The target was a spore coat protein U domain-containing protein from Bacteroidota, and the sequence used may represent a single domain of it. The site consisted mainly of β-strands, where a threonine-rich surface adjoined a run of hydrophobic side chains and several acidic residues.

Target sequence: MCHQSKKQKNTSLKKQSKQKFKNQPKTNKMKKIIAIAAILTSTYAANAQVSSTATQTVNLNLSDAIELTFTGSGTATGTAVNLAFNTVNDYANGVTSAAQELKVRSNKNFTVTVKSSSTNFTYTGSTTPSPTMPVSGVLALKVTANGTSGTVASPFSTTAYSGLTSTNQNLISNGSRGGNQTFSVMYQATPGFSYPAGTYTTDVVYTATQL

Starting nanobody (VHH) sequence: QVQLVESGGGLVQAGDSLRLSCAASGRTFSTYSMGWFRQALGKEREFVAVIFSDESNTYYTDSVKGRFTISRDNAKNTVYLQMNSLKPEDTAVYYCARLISVTASKSRFSRSKRYWGQGTQVTVSS

Predicted starting complex, target first:
């Protein structure tokens, strides 16, 4: 405890009729120096010895992360999509594929673009010279599902097929970051009756770009 | 090593135009998507515009559509941002960036790295 002893002044006493002047307290009370020293030492030392902490800094060094995969294969390499023309009506009306689902995983918002890898299909077959079939006007896609929270970019839509070219076109604009941002497409091929038998091949290339 | 150096910032009045330039060092500039971002005081850096490696395909954040145009000159390794009808809310430090892209196809996979420039200040007074 301690502290306080002290005191007082006594000036006032002077006054008056009672010889205040003689009322001066002495002194001795002044200075219980001991009390001051005790207070100072006890206050400072309490926490330094009793509470010891050890800290370790953990740095999480996150990078920009983006991945684009076909969900069917689980990789960025898709399986082949085969459009078989088996009947005359297939040539007259065209053939559509099953849905193809892709997934973007990204820690930032993103845009998806699409193109064919070539201007013309690569022909495999017995006709010589090899026929030329442009991708433009023959191969189209439609977005059949959009789970990215982004916008399907015109001229692509969810209601109609739109043609592919070898120049990148916006497909999904401003998809939201996340670990499960999916979209699906269906292909349609409409070669008509102008091309001989054989296999006509191109790749469809999807690109996701972080914004 | 890739370096990006922005220029063309400055102080202008609302309604004025500015053209920002970004000079890129390094080879294969034409194969990368390039973008502009901006950071206003006290805010996070935000996307403004991208031009994809095929030069004709672009995308803009909604607040700049119709006013800003991104372009590139692959012969000069340069990307531009033409900013028209500037508003006080366009005031920011503008950053050029080389963007990250990944592809998916039957036969192809690729990934690029993001690089940033140092930024150029644009101030639009009312």
């Amino acid at each position: 405890m301690c502290h306080q002893s002290k005191k007082q002044k006594n000036t006032s006493l002077k006054k008056q009729s009672k010889q205040k002047f003689k009322n001066q307290p002495k002194t001795n009370k002044m200075k219980k120096i001991i009390a001051i020293a005790a207070i100072l030492t006890s206050t400072y030392a309490a926490n330094a010895q009793v509470s010891s902490t050890a800290t370790q800094t953990v740095n999480l060094n996150l990078s920009d992360a983006i991945e684009l995969t076909f969900t069917g294969s689980g990789t960025a390499t898709g399986t082949a999509v085969n459009l078989a023309f088996n009947t005359v009506n297939d040539y007259a009306n065209g053939v559509t594929s099953a849905a193809q689902e892709l997934k973007v995983r990204s820690n930032k918002n993103f845009t998806v673009t699409v193109k064919s890898s070539s201007t013309n299909f690569t022909y495999t077959g017995s006709t010589t010279p090899s026929p030329t079939m442009p991708v433009s006007g023959v191969l189209a896609l439609k977005v059949t599902a959009n789970g990215t929270s982004g916008t399907v970019a015109s001229p692509f839509s969810t209601t109609a097929y739109s043609g592919l070219t070898s120049t990148n076109q916006n497909l999904i604009s401003n998809g939201s970051r996340g670990g499960n941002q999916t979209f699906s497409v269906m292909y349609q091929a409409t070669p008509g009756f102008s091309y001989p038998a054989g296999t006509y091949t191109t790749d469809v290339v999807y690109t996701a770009t972080q914004l | 090593q890739v370096q990006l150096v922005e220029s063309g910032g400055g102080l202008v009045q609302a309604g004025d135009s500015l053209r920002l330039s970004c000079a890129a060092s390094g080879r294969t500039f034409s194969t990368y998507s390039m973008g502009w971002f901006r950071q206003a005081l006290g805010k996070e850096r935000e996307f403004v515009a991208v031009i994809f490696s095929d030069e004709s395909n672009t995308y803009y954040t909604d607040s700049v559509k119709g006013r800003f145009t991104i372009s590139r000159d692959n012969a000069k390794n340069t990307v531009y941002l033409q900013m028209n009808s500037l508003k006080p809310e366009d005031t920011a430090v503008y950053y050029c960036a080389r963007l990250i892209s990944v592809t998916a196809s039957k036969s192809r996979f690729s990934r690029s790295k993001r690089y940033w420039g140092q930024g150029t200040q644009v101030t639009v007074s009312s």

Residues are numbered sequentially along each chain, without an antibody numbering scheme. All structures and binding outcomes were predictions from a modeled interface, and none was measured.

In the starting model, the binder's CDR3 paired with a target strand, forming backbone hydrogen bonds from I100, V102 and A104 to target Q210, A208 and Y206, respectively. CDR2 lay against target T111, T113 and the stretch from T167 to N174, while binder framework residues F37 and F47 met target L211. Each round mutated the parent sequence, meaning the best design up to that point.

## Round 1: CDR3 polarity

The mutations I100K, S101E, K106S and F109T were together predicted to boost binding, and they entered the parent sequence. Binder K100 kept its contacts with target D64 and Q210 and also reached I66, while binder E101 added target T207 and stayed hydrogen-bonded to T209. Binder S106 exchanged a contact with target A80 for hydrogen bonds to D203, which binder S105 and S107 now bonded as well. Binder T109 still touched target A76. The polar network around target D203 plausibly helped, although no mutation was tested alone.

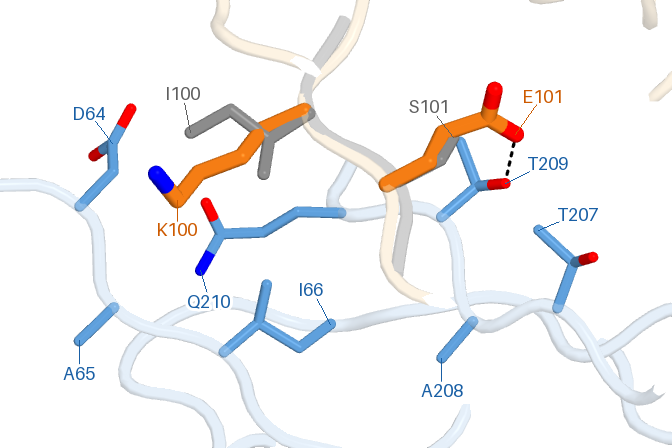
Binder mutations I100K and S101E, with old side chains in gray, new ones in orange, and target residues including D64, I66, T207 and T209 in blue. Only one of the repeated predictions is pictured each time, with dashes for its possible hydrogen bonds; the text follows the consensus of the predictions, so the two can differ.

## Round 2: Positions 102 and 105

Predicted affinity was much lower with V102Y and S105I, and the parent sequence was kept. The tyrosine preserved the valine's contacts with target I66, E67, L68 and A208. The isoleucine stayed against target V205 but lost the serine's hydrogen bonds to target G78 and D203, and the backbone of binder S106 also released D203. This suggested that a branched hydrocarbon at 105 suited the polar surroundings poorly.

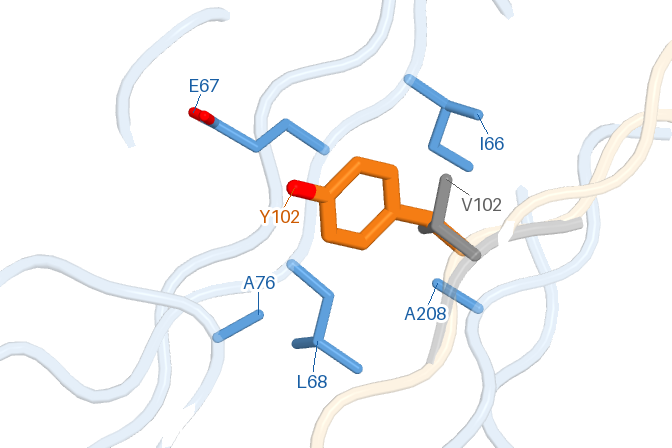
Binder mutation V102Y beside target I66, E67, L68 and A208.

## Round 3: Larger side chains in CDR2 and CDR3

The calculation strongly disfavored V50F, N57Q, V102I and S105L. Binder F50 settled against target T111 and L211, but Q57 lost target N168 and N170, and binder T58 lost its backbone bond to N170. In CDR3, I102 no longer reached target L68, and binder L105 gave up target G78, D203 and V205. With losses in both loops, the cost could not be assigned to one position.

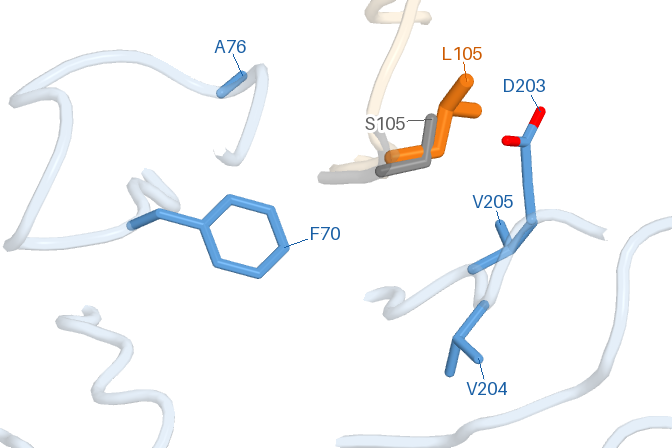
Binder mutation S105L near target A76, D203 and V205.

## Round 4: Positions 99 and 105

A variant carrying L99G and S105H underperformed in silico by a wide margin. Glycine removed the side chain that had rested on target T209. Histidine, although polar, did not reproduce the serine's bonds to target G78 and D203, and the backbones of binder S106 and S107 also let go of D203. Size may therefore have mattered at 105, though the added flexibility of glycine could also have contributed.

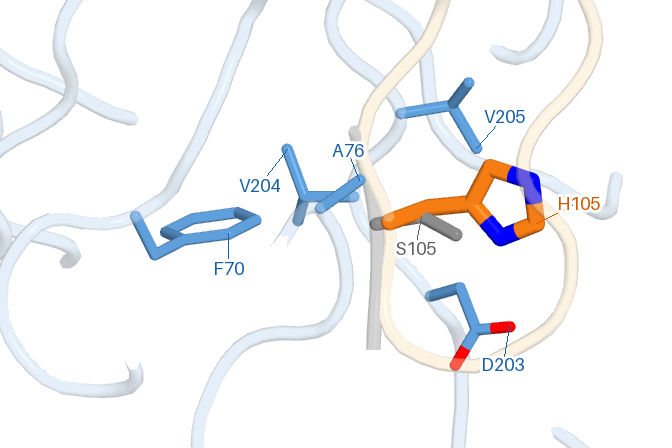
Binder mutation S105H with target F70, A76, D203 and V205.

## Round 5: Polar residues in CDR2 and CDR3

Together, Y59E, E101N, V102Q and T103N were predicted to diminish binding sharply. Binder E59 formed hydrogen bonds to target T111, S173 and N174 but left L211. Binder N101 lost its bond to target T209, binder Q102 lost target I66 and L68, and binder N103 gained a bond to target T207. Bonds from the CDR3 serines to target D203 also broke. The new hydrogen bonds apparently could not repay these losses, perhaps because polar groups must shed water to form them.

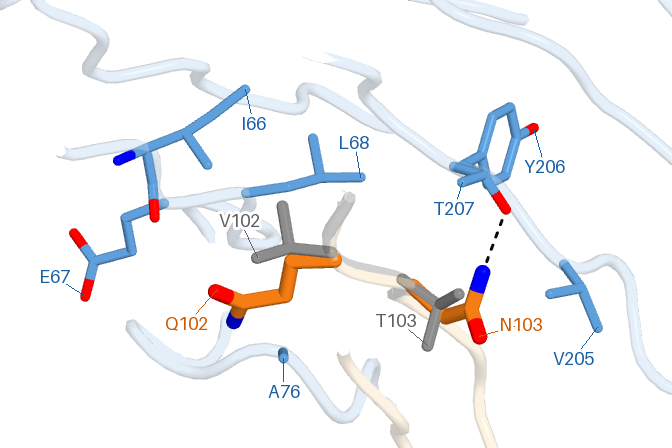
Binder mutations V102Q and T103N among target I66, L68, V205 and T207.

## Round 6: Positions 52 and 57

The pair F52H and N57V outperformed the parent sequence in silico and was carried forward. Binder H52 stayed on target T113 and T209 while losing T111. Binder V57 rested against target N168, where the asparagine had bonded to that residue's backbone and touched Q169 and N170. The contacts did not explain the improvement.

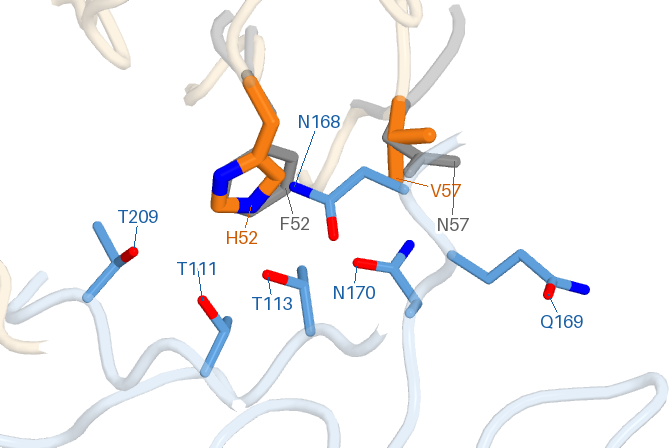
Binder mutations F52H and N57V near target T113, N168, Q169 and T209.

## Round 7: Positions 99 and 104

Predicted affinity was higher with L99M and A104V, and both joined the parent sequence. Methionine took over the leucine's contact with target T209. Valine lost target A76 but remained on L68 and F70, with its backbone still bonded to Y206. Elsewhere, binder D54 and T103 gained hydrogen bonds to target N168 and T207, respectively. The slightly larger valine may have fitted the hydrophobic patch more closely, but its effect was not separated from that of the methionine.

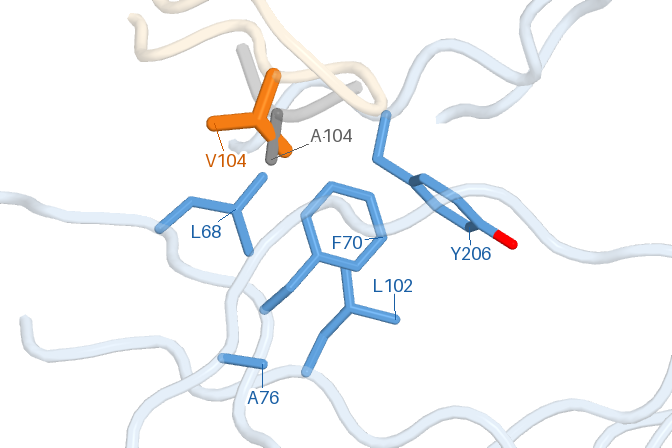
Binder mutation A104V beside target L68, F70 and Y206.

## Round 8: Positions 52, 57, 99 and 100

The set H52F, V57N, M99L and K100R was disfavored by the calculation. The first three mutations restored starting residues: F52 regained target T111, N57 bonded to target N170, and L99 remained on target T209. Binder R100 added a contact with target Q210. Despite these additions, the outcome was consistent with the earlier preference for the binder's H52 and V57 pair.

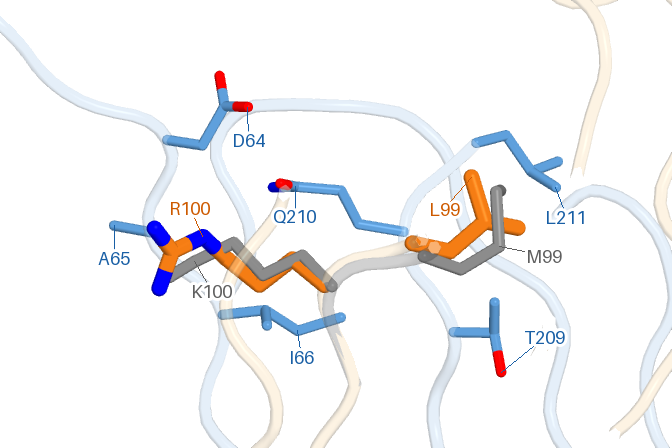
Binder mutations K100R and M99L with target D64, I66, T209 and Q210.

## Round 9: Positions 28 and 100

Introducing T28G and K100R left predicted affinity essentially unchanged, so the parent sequence stood. Position 28, in CDR1, had no lasting contact with the target in either form. Arginine retained the lysine's contacts with target D64 and I66 and its backbone bond to Q210, and also leaned on Q210. Either long, basic side chain seemed acceptable here.

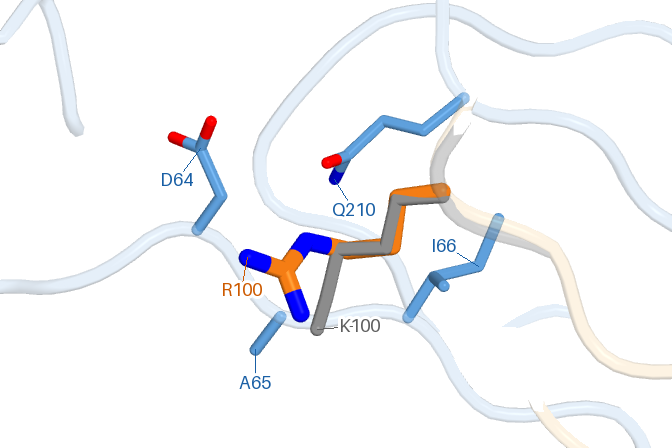
Binder mutation K100R beside target D64, A65, I66 and Q210.

## Round 10: Positions 99, 100, 104 and 105

The combination of M99S, K100H, V104Y and S105H was heavily disfavored by the calculation. The variant could not be placed reliably on the target, so its contacts were unknown. In the parent sequence, V104 had faced target L68 and F70, and S105 had lain against target D203 and V205. Rings at both positions may have crowded the strand pairing, though this remained conjecture.

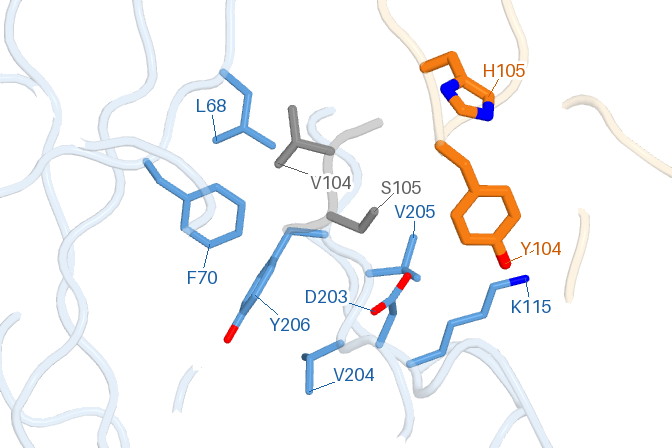
Binder mutations V104Y and S105H, laid onto the earlier design's pose, near target L68, F70, D203 and V205.

## Round 11: Positions 59 and 104

Y59A with V104E was predicted to diminish binding. Alanine abandoned the surface that the tyrosine had covered, comprising target T111, S173, N174 and L211. Glutamate kept target L68 and the backbone bond to Y206 but lost F70. Removing an aromatic ring and placing a charge against a hydrophobic patch were both plausible costs.

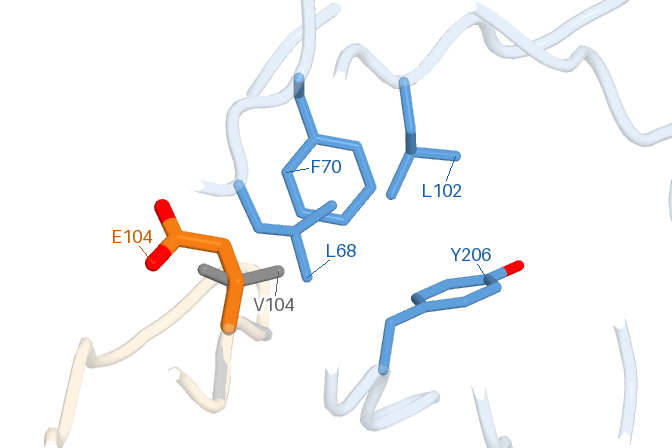
Binder mutation V104E with target L68, F70, L102 and Y206.

## Round 12: Positions 57 and 59

The V57L and Y59F variant performed on a par with the parent sequence in silico and was not adopted. Leucine kept target N168 and Q169 and extended to N170. Phenylalanine touched the same target residues as tyrosine, which suggested that the ring mattered more than its hydroxyl.

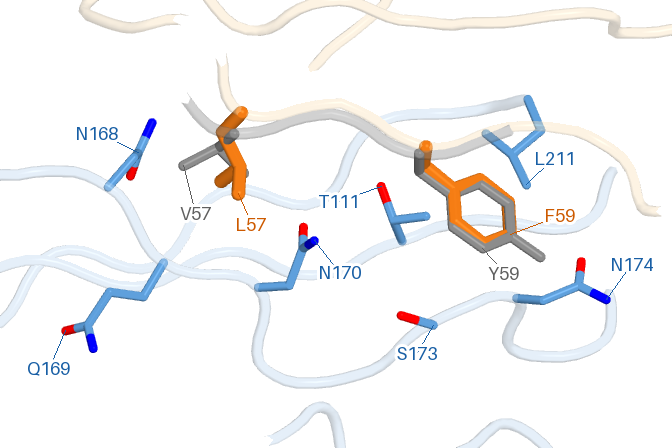
Binder mutations Y59F and V57L among target T111, N168, N170, S173 and L211.

## Round 13: Positions 53 and 102

The calculation neither favored nor disfavored S53A with V102W, and the parent sequence was retained. Binder S53 had only grazed target N168, so alanine gave up little. Tryptophan lost target I66, touched E67 and L68, and bonded to the L68 backbone while preserving the pairing with A208. Binder S105 gained bonds to target G78 and D203, whereas binder R111 lost a salt bridge to target E67. These changes may have offset one another, and position 102 evidently had room for a large ring.

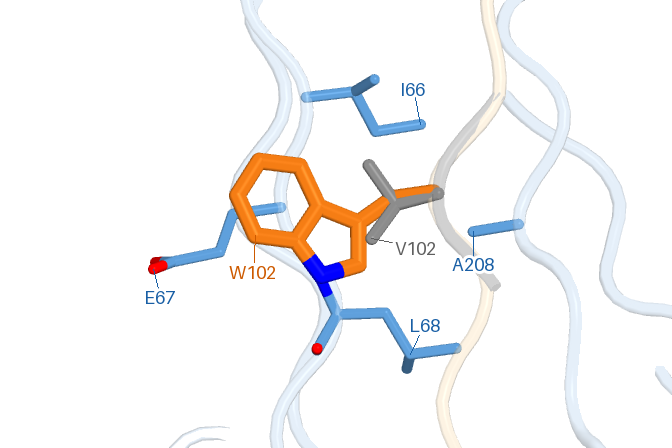
Binder mutation V102W beside target I66, E67, L68 and A208.

## Round 14: Positions 57 and 100

Predicted affinity stayed about level with V57S and K100R, and neither was carried forward. Serine remained against target N168 and bonded to its backbone but lost Q169. Arginine again added a contact with target Q210. Position 57 thus appeared to accept a small polar side chain as well as an aliphatic one.

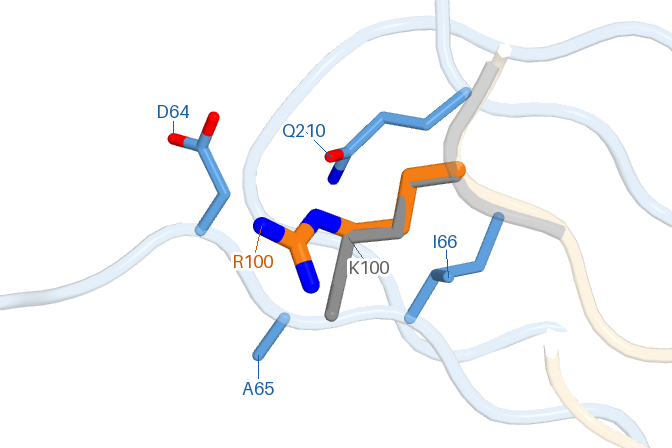
Binder mutation K100R near target D64, I66 and Q210.

## Round 15: Positions 50 and 103

With V50T and T103W, the binder underperformed in silico. Position 50 lost only a marginal contact with target T209. Tryptophan lay across target V205 and T207 in place of the threonine's hydrogen bond to T207, while binder H52 and V57 lost target T209 and Q169, respectively. Either mutation could have shifted CDR2.

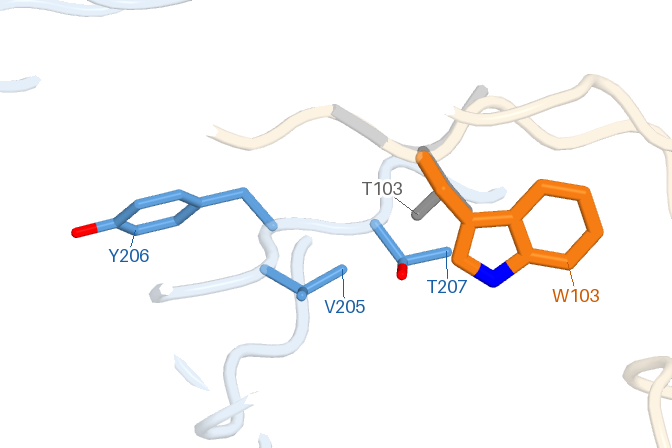
Binder mutation T103W with target V205, Y206 and T207.

## The resulting design

The best design was the parent sequence established in round 7, whose predicted affinity was much higher than that of the start. It carried F52H, N57V, L99M, I100K, S101E, A104V, K106S and F109T, and its interface was modeled with confidence.

Final sequence: QVQLVESGGGLVQAGDSLRLSCAASGRTFSTYSMGWFRQALGKEREFVAVIHSDESVTYYTDSVKGRFTISRDNAKNTVYLQMNSLKPEDTAVYYCARMKEVTVSSSRTSRSKRYWGQGTQVTVSS

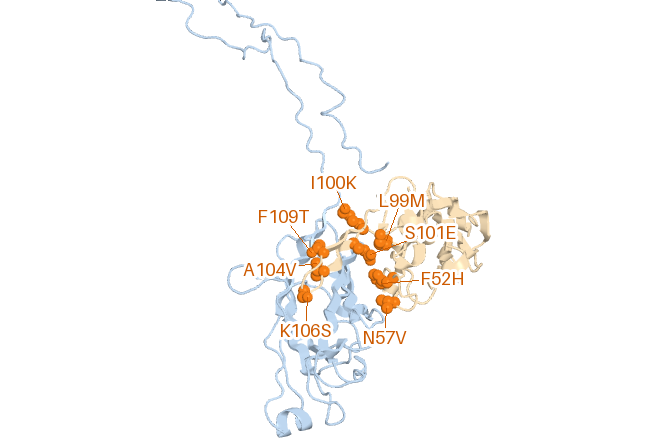
The final complex, with the target in pale blue, the binder in pale orange and side chains that differ from the start as orange spheres.

The predictions favored a CDR3 that paired its backbone at 100, 102 and 104 with target Q210, A208 and Y206. Along this stretch they favored lysine or arginine at 100 beside target D64, a hydrophobic residue at 102 against target L68 (valine, with tryptophan tolerated), and a compact valine at 104 on target L68 and F70. Binder M99, E101 and T103 covered target T207 and T209, and small serines at 105 and 106 sat beside target D203. Binder R111 and R114 formed salt bridges with target E67 and D64, and binder F37 and F47 met target L211, though none of these was varied. In CDR2, the calculation favored histidine at 52 together with valine at 57, where leucine or serine was tolerated, and an aromatic ring at 59.

The predictions disfavored every variant that enlarged binder S105, shortened residue 99, removed the ring at 59, replaced V50 or T103, or put a charge or a ring at 104. Because mutations always came in groups, these preferences were inferences about each position, and the case for a small residue at 105 had the most repeated support.